# Shaping a minibinder against a putative viral exonuclease

The target is a putative exonuclease from a viral metagenome, or possibly one domain of it. Its site combines exposed strand edges, a largely hydrophobic surface between helices, and loops carrying charged residues.

Target sequence: MYPQYKADRKEKSQFTEDDIHQMRLQMGYLRERVLPELGFNNNFISTGLEADDLIACAVKQIPGNVVVSTDSDLYQLLGFCEMYSIQTKSRIYTKDFTKKYGVGPGQWVDALAIAGTHNNVKGIEGAGIIKAIKYIQGALTEGKIKDRIESKEGKQIIERNKKLIELPLEEIPLNINLSDHFDLDNWIRVFQRYNFRSFMTESGIKSLGVFFEEGYND

Starting minibinder, 69 residues: MSKKEERLKLAEELRKLGFRPYIYVFEEESIFSGLSLEEALKKILKKITEVKKKDKFGPGQLIFKIIFS

Predicted starting complex, target first:
């Protein structure tokens, strides 16, 4: 394990295979050692599942979550959670989604299965998200696009796509701890142990105040 | 009441008792940043801080997908 590994700041295409391997080891060390030592008690990875599958498992297991993401593939989860966009600095609620799109989050997988996704799930030719939604609503006009959706080939594409898009791929129980434990003296000891000098400056320590504020941690 | 409403009521009660985890989910193949361990940690903590400053609901049940790209 190489906890002090540093790569020069380079564009992704300039990294060697060894650089990539060291970066993966570094993330593993962050997840398995550094974050737990700082008192973050809920760090999840699962072989064979994507992060989005784990998000889906978490929100279905414990209510009241806010998922910090702009990924529209996650809109299917809005029946179980809220979303927050760092880009727009706003929450996305189930009712706002339904008003905007005219379908519920439970129909979103069907819409994406027809339209396709940006992550290489190809949909029905000529059917974007707007037309997919119209089809689900029973409002798509007769024509070539509707015929493609309803064809034998189209139905096979949609059925395949649903399996790829629906979250989670496998529902697993997560051992979610109901509290984190943040202790400033401990954080300073951890920063000293790893030689994280930028965190130990006066401004570095001050920037961490949100993790130790009273009122939300009582 | 519906199962959704019961779950929301339970979540509210847990929040009153101070149970407010941060949940991080990781992607096995998703990390190409060229960052040191210190710089990667700084980005994670900055993201949390930014969300907490903009949203007044408290530190509660926030789920973060950790991807450096």
């Amino acid at each position: 394990m190489y906890p002090q590994y540093k790569a020069d700041r380079k564009e992704k295409s300039q990294f060697t295979e060894d650089d990539i391997h060291q970066m993966r080891l570094q993330m593993g060390y962050l997840r398995e050692r550094v974050l737990p030592e700082l008192g973050f008690n809920n760090n999840f990875i699962s072989t064979g599942l994507e992060a989005d599958d784990l998000i889906a498992c978490a929100v279905k297991q414990i209510p009241g979550n806010v998922v910090v993401s702009t990924d529209s593939d996650l809109y299917q989860l809005l029946g179980f959670c809220e979303m927050y966009s760092i880009q727009t600095k706003s929450r996305i609620y189930t009712k706002d989604f339904t008003k905007k799109y005219g379908v519920g989050p439970g129909q979103w997988v069907d819409a994406l299965a027809i339209a396709g996704t940006h992550n290489n799930v190809k949909g029905i030719e000529g059917a974007g998200i707007i037309k997919a939604i119209k089809y689900i609503q029973g409002a798509l006009t007769e024509g070539k696009i509707k015929d493609r959706i309803e064809s034998k080939e189209g139905k096979q594409i949609i059925e395949r796509n649903k399996k790829l898009i629906e979250l989670p791929l496998e529902e697993i129980p997560l051992n979610i701890n109901l509290s984190d434990h943040f202790d400033l003296d401990n954080w300073i000891r951890v920063f000293q142990r790893y030689n994280f000098r930028s965190f130990m400056t006066e401004s570095g320590i001050k920037s961490l105040g949100v993790f130790f504020e009273e009122g939300y941690n009582d | 009441m519906s199962k959704k409403e019961e779950r929301l009521k339970l979540a509210e009660e847990l929040r009153k008792l101070g149970f407010r985890p941060y949940i991080y989910v990781f992607e096995e193949e998703s990390i190409f940043s060229g960052l040191s361990l210190e710089e990667a940690l700084k980005k994670i903590l900055k993201k949390i801080t930014e969300v907490k400053k903009k949203d007044k609901f408290g530190p509660g049940q926030l789920i973060f997908k950790i991807i450096f790209s």

All structures and binding effects here come from computation rather than experiment. Each mutant is compared with the parent sequence, the best design up to that point. Mutations are always in the binder.

## The second helix and first strand

Leu37 to Ser, Leu41 to Ile, Lys47 to Tyr and Pro59 to Tyr together rank far lower. Leu37 lies against the target's Tyr29, Leu30 and Val34, all of which serine abandons. Ile41 stays among hydrophobic residues but loses target Phe196, and neither tyrosine finds a new partner. Lost burial along the second helix is a plausible cause.

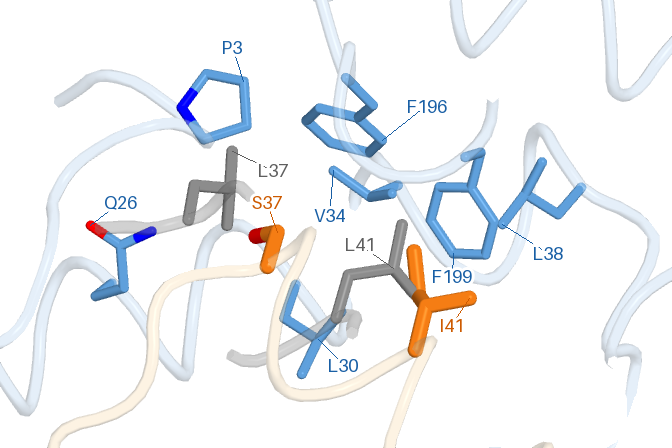
Leu41 to Ile and Leu37 to Ser, with old side chains gray, new ones orange, and target residues including Leu30, Val34 and Phe196 blue. Each close-up shows one of several predicted models, with close polar atoms joined by dashes; the discussion ignores those that don't recur across predictions.

With Glu27 to Asn, Gly34 to Asn, Ala40 to Leu and Leu41 to Tyr, predicted affinity decreases sharply. Tyr41 leaves the target's Leu30 and reaches Phe40, Trp187 and Phe191, while Asn34 and Leu40 also gain partners. Added contacts do not explain the drop, though burying a bulky ring and its hydroxyl may be costly.

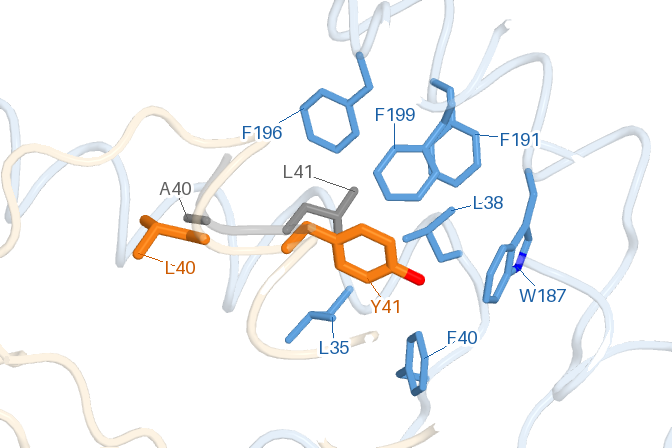
Leu41 to Tyr and Ala40 to Leu, with target Phe40, Trp187, Phe191 and Phe199.

Tyr24 to Leu, Glu27 to Asp, Glu29 to Lys and Thr49 to Lys rank higher, and this mutant becomes the parent sequence. Leu24 preserves the first strand's backbone pairing and adds the target's Leu35 to its contact with Phe40. Asp27 no longer crowds target Glu50 with a like charge, and Lys29 forms a salt bridge to that residue, replacing Glu29's bridge to target Arg24. Lys49 hydrogen-bonds to target Ser207. Both packing and charge could contribute.

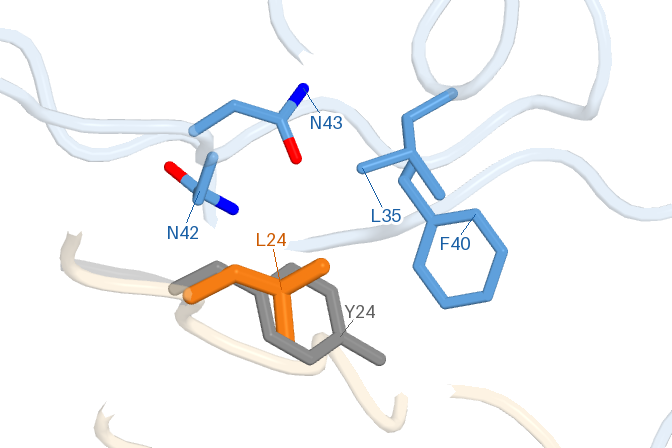
Tyr24 to Leu beside target Leu35, Phe40 and Asn42.

The modelled interaction gets weaker with Glu38 to Asp, Leu41 to Val, Leu45 to Lys and Phe68 to Tyr. Asp38 keeps glutamate's hydrogen bonds, but Val41 loses the target's Leu30, and Lys45 loses its Phe40 and Trp187. This greasy surface probably suits leucine better than a shorter or charged side chain.

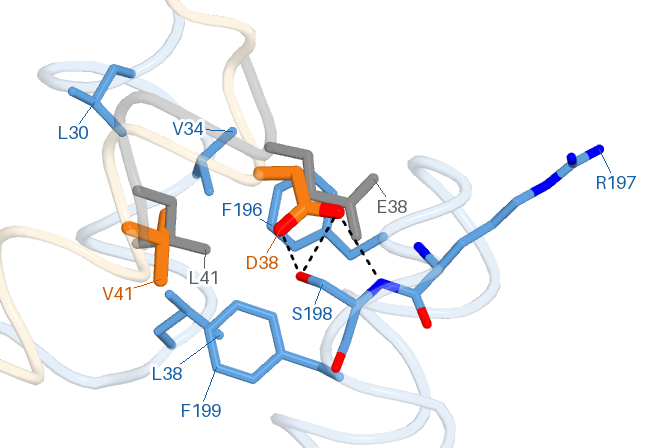
Leu41 to Val and Glu38 to Asp near target Leu30, Phe196, Ser198 and Phe199.

## Around the connecting loops

Lys29 to Glu with Asp55 to Glu leaves predicted affinity about the same, so the parent sequence stays. Position 29 gives up its bridge to target Glu50, while either acid at 55 pairs with target Arg91. The Lys29 bridge looks dispensable, unless Glu55 compensates.

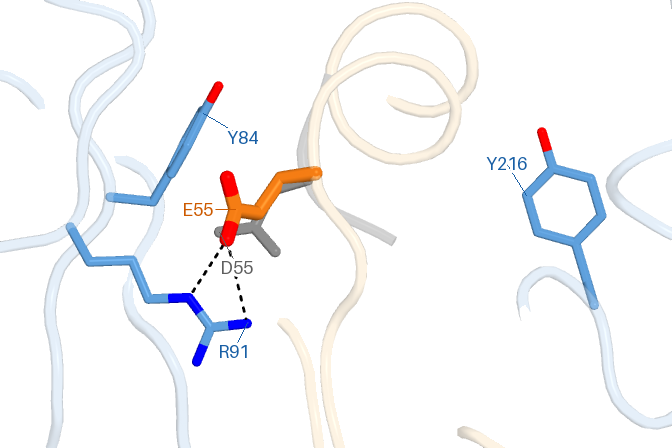
Asp55 to Glu beside target Tyr84 and Arg91.

Reverting Asp27 to Glu and Lys49 to Thr also makes little difference to the ranking and is not kept. Both acids hydrogen-bond to the backbone of target Ala51, and Thr49 retains target Val210 while losing Ser207. By elimination, Leu24 is the likeliest source of the earlier gain, although no mutant isolates it.

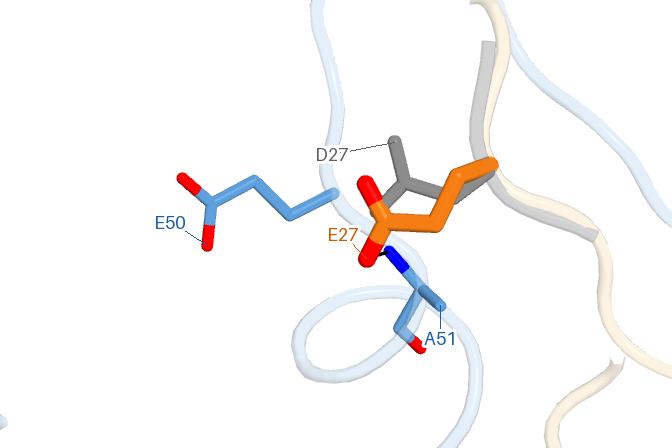
Asp27 to Glu beside target Glu50 and Ala51.

Combining Ile23 to Ala, Leu35 to Phe, Ile44 to Ala and Lys54 to Phe is expected to reduce affinity. Ala23 loses the target's Asn42, Ala44 scarcely reaches its Leu30, and Phe54 only grazes its Lys89. Phe35 picks up target Phe15 and Met23, apparently too little to offset the thinner packing elsewhere.

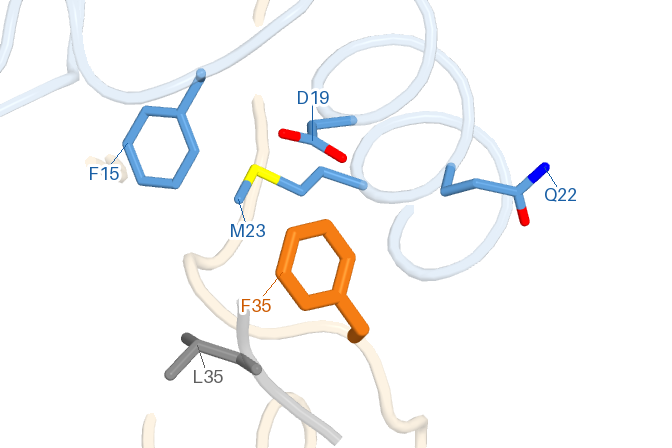
Leu35 to Phe near target Phe15 and Met23, with the old binder superimposed on the new pose.

Asp27 to His with Gly58 to Tyr ranks roughly level with the parent sequence, which is retained. Histidine loses the hydrogen bond to target Ala51, and tyrosine, like glycine, merely brushes target Arg91. That hydrogen bond therefore seems inessential.

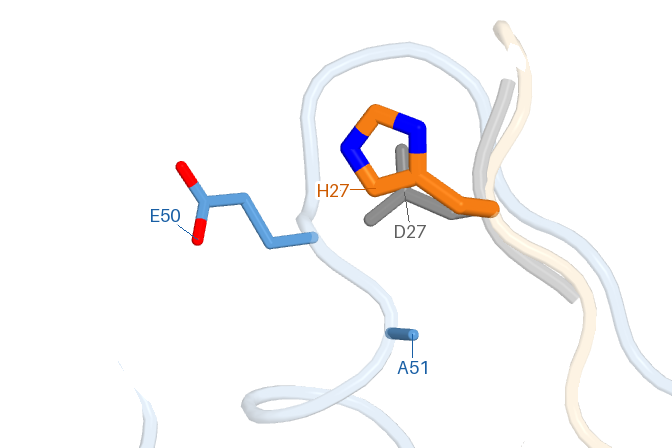
Asp27 to His near target Glu50 and Ala51.

## The strand edge and its surroundings

Predicted affinity increases with Pro21 to Ser and Lys54 to Ser, and both are carried forward. Ser21 stays against target Ser179, though it loses proline's contact with Leu178; it also restores a backbone NH, which may suit the strand. At the end of the second helix, Ser54 still touches target Lys89 and adds a hydrogen bond to Tyr84. Either serine could be responsible.

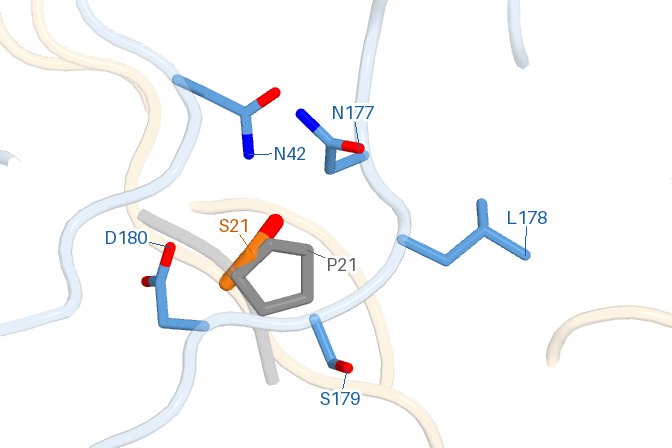
Pro21 to Ser alongside target Leu178, Ser179 and Asp180.

Lys4 to Glu, Leu8 to Lys, Phe19 to Ile and Ser69 to Asn make the modelled interaction stronger, giving a new parent sequence. Only position 19 steadily touches the target, meeting its Leu178 and Ser179 with either side chain. Nearby, binder Ser21 gains a hydrogen bond to the backbone of target Leu178, and farther off Glu28 pairs with target Arg24. The benefit may be indirect, since the mutated residues' own contacts do not explain it.

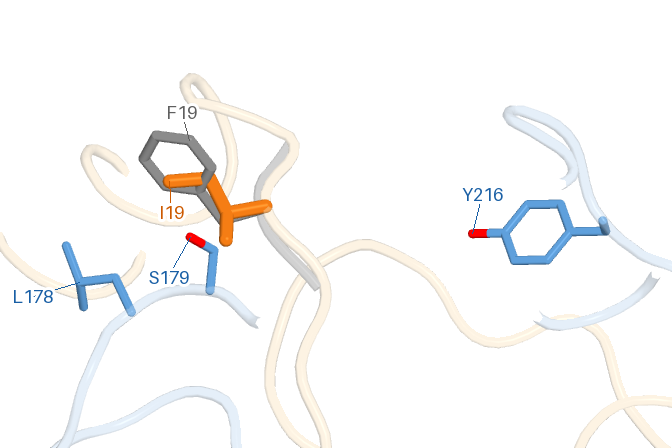
Phe19 to Ile beside target Leu178 and Ser179.

The mutant carrying Phe26 to Trp, Glu28 to Asp, Glu38 to Met and Lys53 to His ranks lower. Trp26 spreads onto the target's Leu30 and Leu35, but Asp28 loses the bridge to its Arg24. Met38 cannot reproduce glutamate's hydrogen bonds to target Ser198 and the backbone of Arg197. These polar losses may outweigh the extra packing.

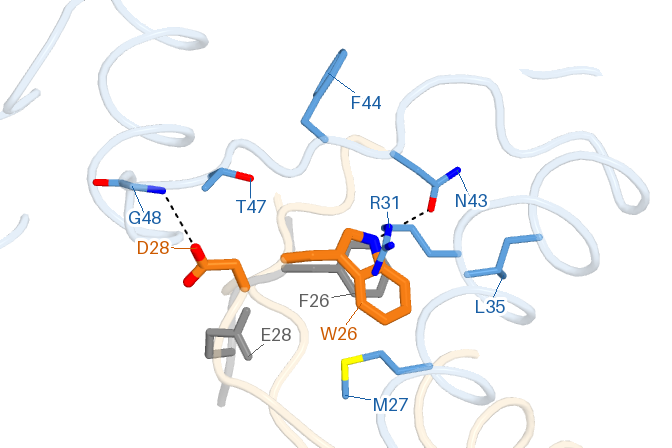
Phe26 to Trp and Glu28 to Asp among target Met27, Arg31, Asn43 and Gly48.

Ile23 to Trp, Asp27 to Ala, Ile48 to Val and Ile66 to Gln are together expected to reduce affinity. Trp23 extends to the target's Ala58 and Ile176, whereas Val48 loses its Phe40 and Ala27 its Glu50 and Ala51. Since histidine is tolerated at 27, I suspect crowding at 23 or poorer hydrophobic packing at 48 or 66.

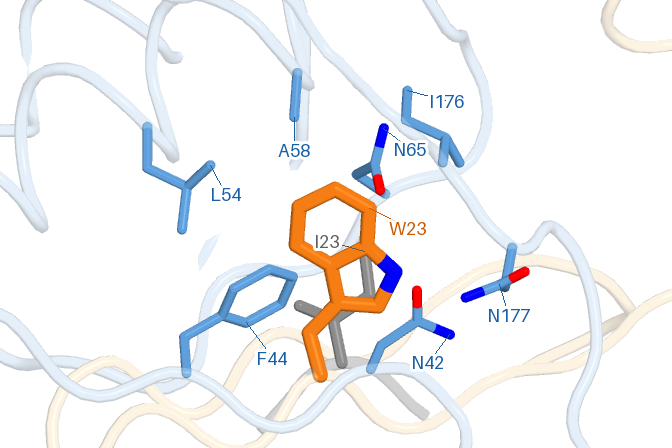
Ile23 to Trp among target Asn42, Phe44, Ala58 and Ile176.

## The starts of the helices

Predicted affinity decreases with Ser21 to Asn, Ser36 to Pro, Leu37 to Tyr and Phe64 to Met. Asn21 trades the hydrogen bond to the target's Leu178 backbone for bonds to its Ser179 and Asp180. Pro36 meets target Gln4 and Lys6, Tyr37 reaches additional residues such as target Tyr194, and Met64 keeps target Val68. These contacts offer no clear reason for the decline.

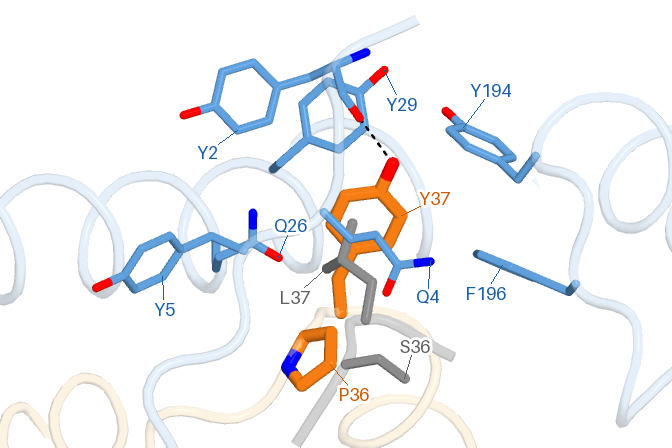
Leu37 to Tyr and Ser36 to Pro near target Tyr2, Gln4, Tyr29 and Phe196.

Arg7 to Thr, Asp27 to Lys, Ser36 to Asn and Asp55 to Gly weaken the modelled interaction. From the first helix, Arg7 hydrogen-bonds to the target backbone at Val59, Lys60 and Phe80, whereas the short threonine only rests against Phe80. Gly55 forfeits the bridge to target Arg91, and Lys27 has no stable partner. The binder also shifts position, making the cause hard to assign.

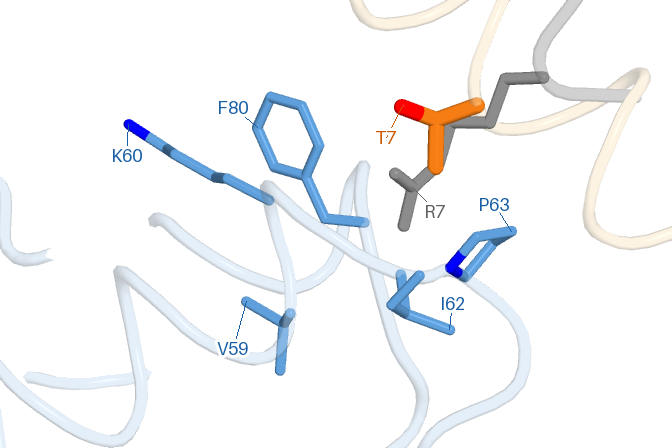
Arg7 to Thr near target Val59, Lys60, Pro63 and Phe80.

Arg7 to Glu paired with Arg20 to Glu ranks lower. Glutamate cannot donate hydrogen bonds to backbone carbonyls, and Glu7 only skims target Pro63. Glu20 exchanges contact with target Tyr216 for a salt bridge to Arg91. Arg7 thus seems useful, although it is never mutated alone.

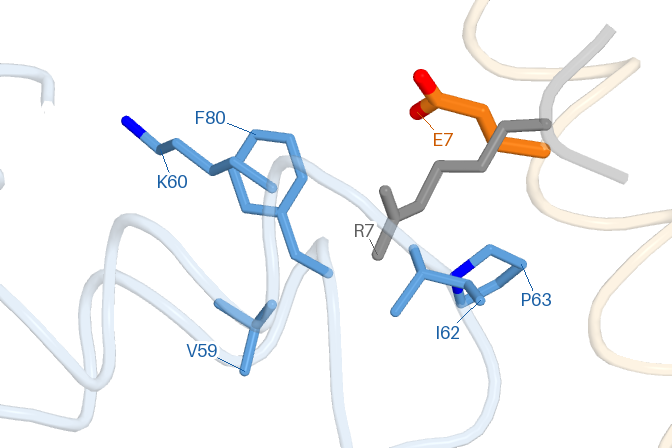
Arg7 to Glu near target Val59, Lys60, Pro63 and Phe80.

## The interface as a whole

The best design is the parent sequence that acquires Glu4, Lys8, Ile19 and Asn69 on top of Ser21, Leu24, Asp27, Lys29, Lys49 and Ser54. It ranks far higher than the start, and its interface is predicted with confidence.

Final sequence: MSKEEERKKLAEELRKLGIRSYILVFDEKSIFSGLSLEEALKKILKKIKEVKKSDKFGPGQLIFKIIFN

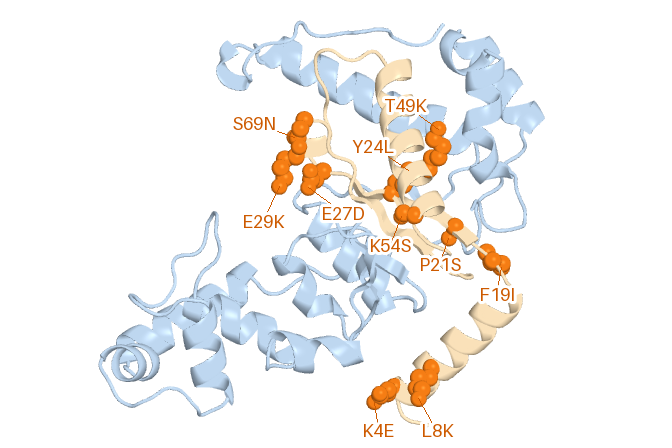
The final complex, with the target pale blue, the binder pale orange, and side chains that differ from the start as orange spheres.

The predictions favor a binder that pairs its strands with the target's edges at Asn42 to Phe44 and Val66 to Val68. They favor medium-sized aliphatic side chains over the target's hydrophobic surface, supplied here by binder Leu24, Leu37, Leu41, Ile44, Leu45 and Ile48.

Around that core, they favor well-placed polar groups on the binder: Arg7 and Glu38 bonding to target backbone, small serines at 21 and 54, and an acid at 55 facing target Arg91. Binder positions 27, 29 and 49 appear more tolerant. As far as grouped mutations can tell, the things to avoid are shrinking or charging the hydrophobic face, removing the polar anchors, and installing larger aromatics simply to touch more of the target.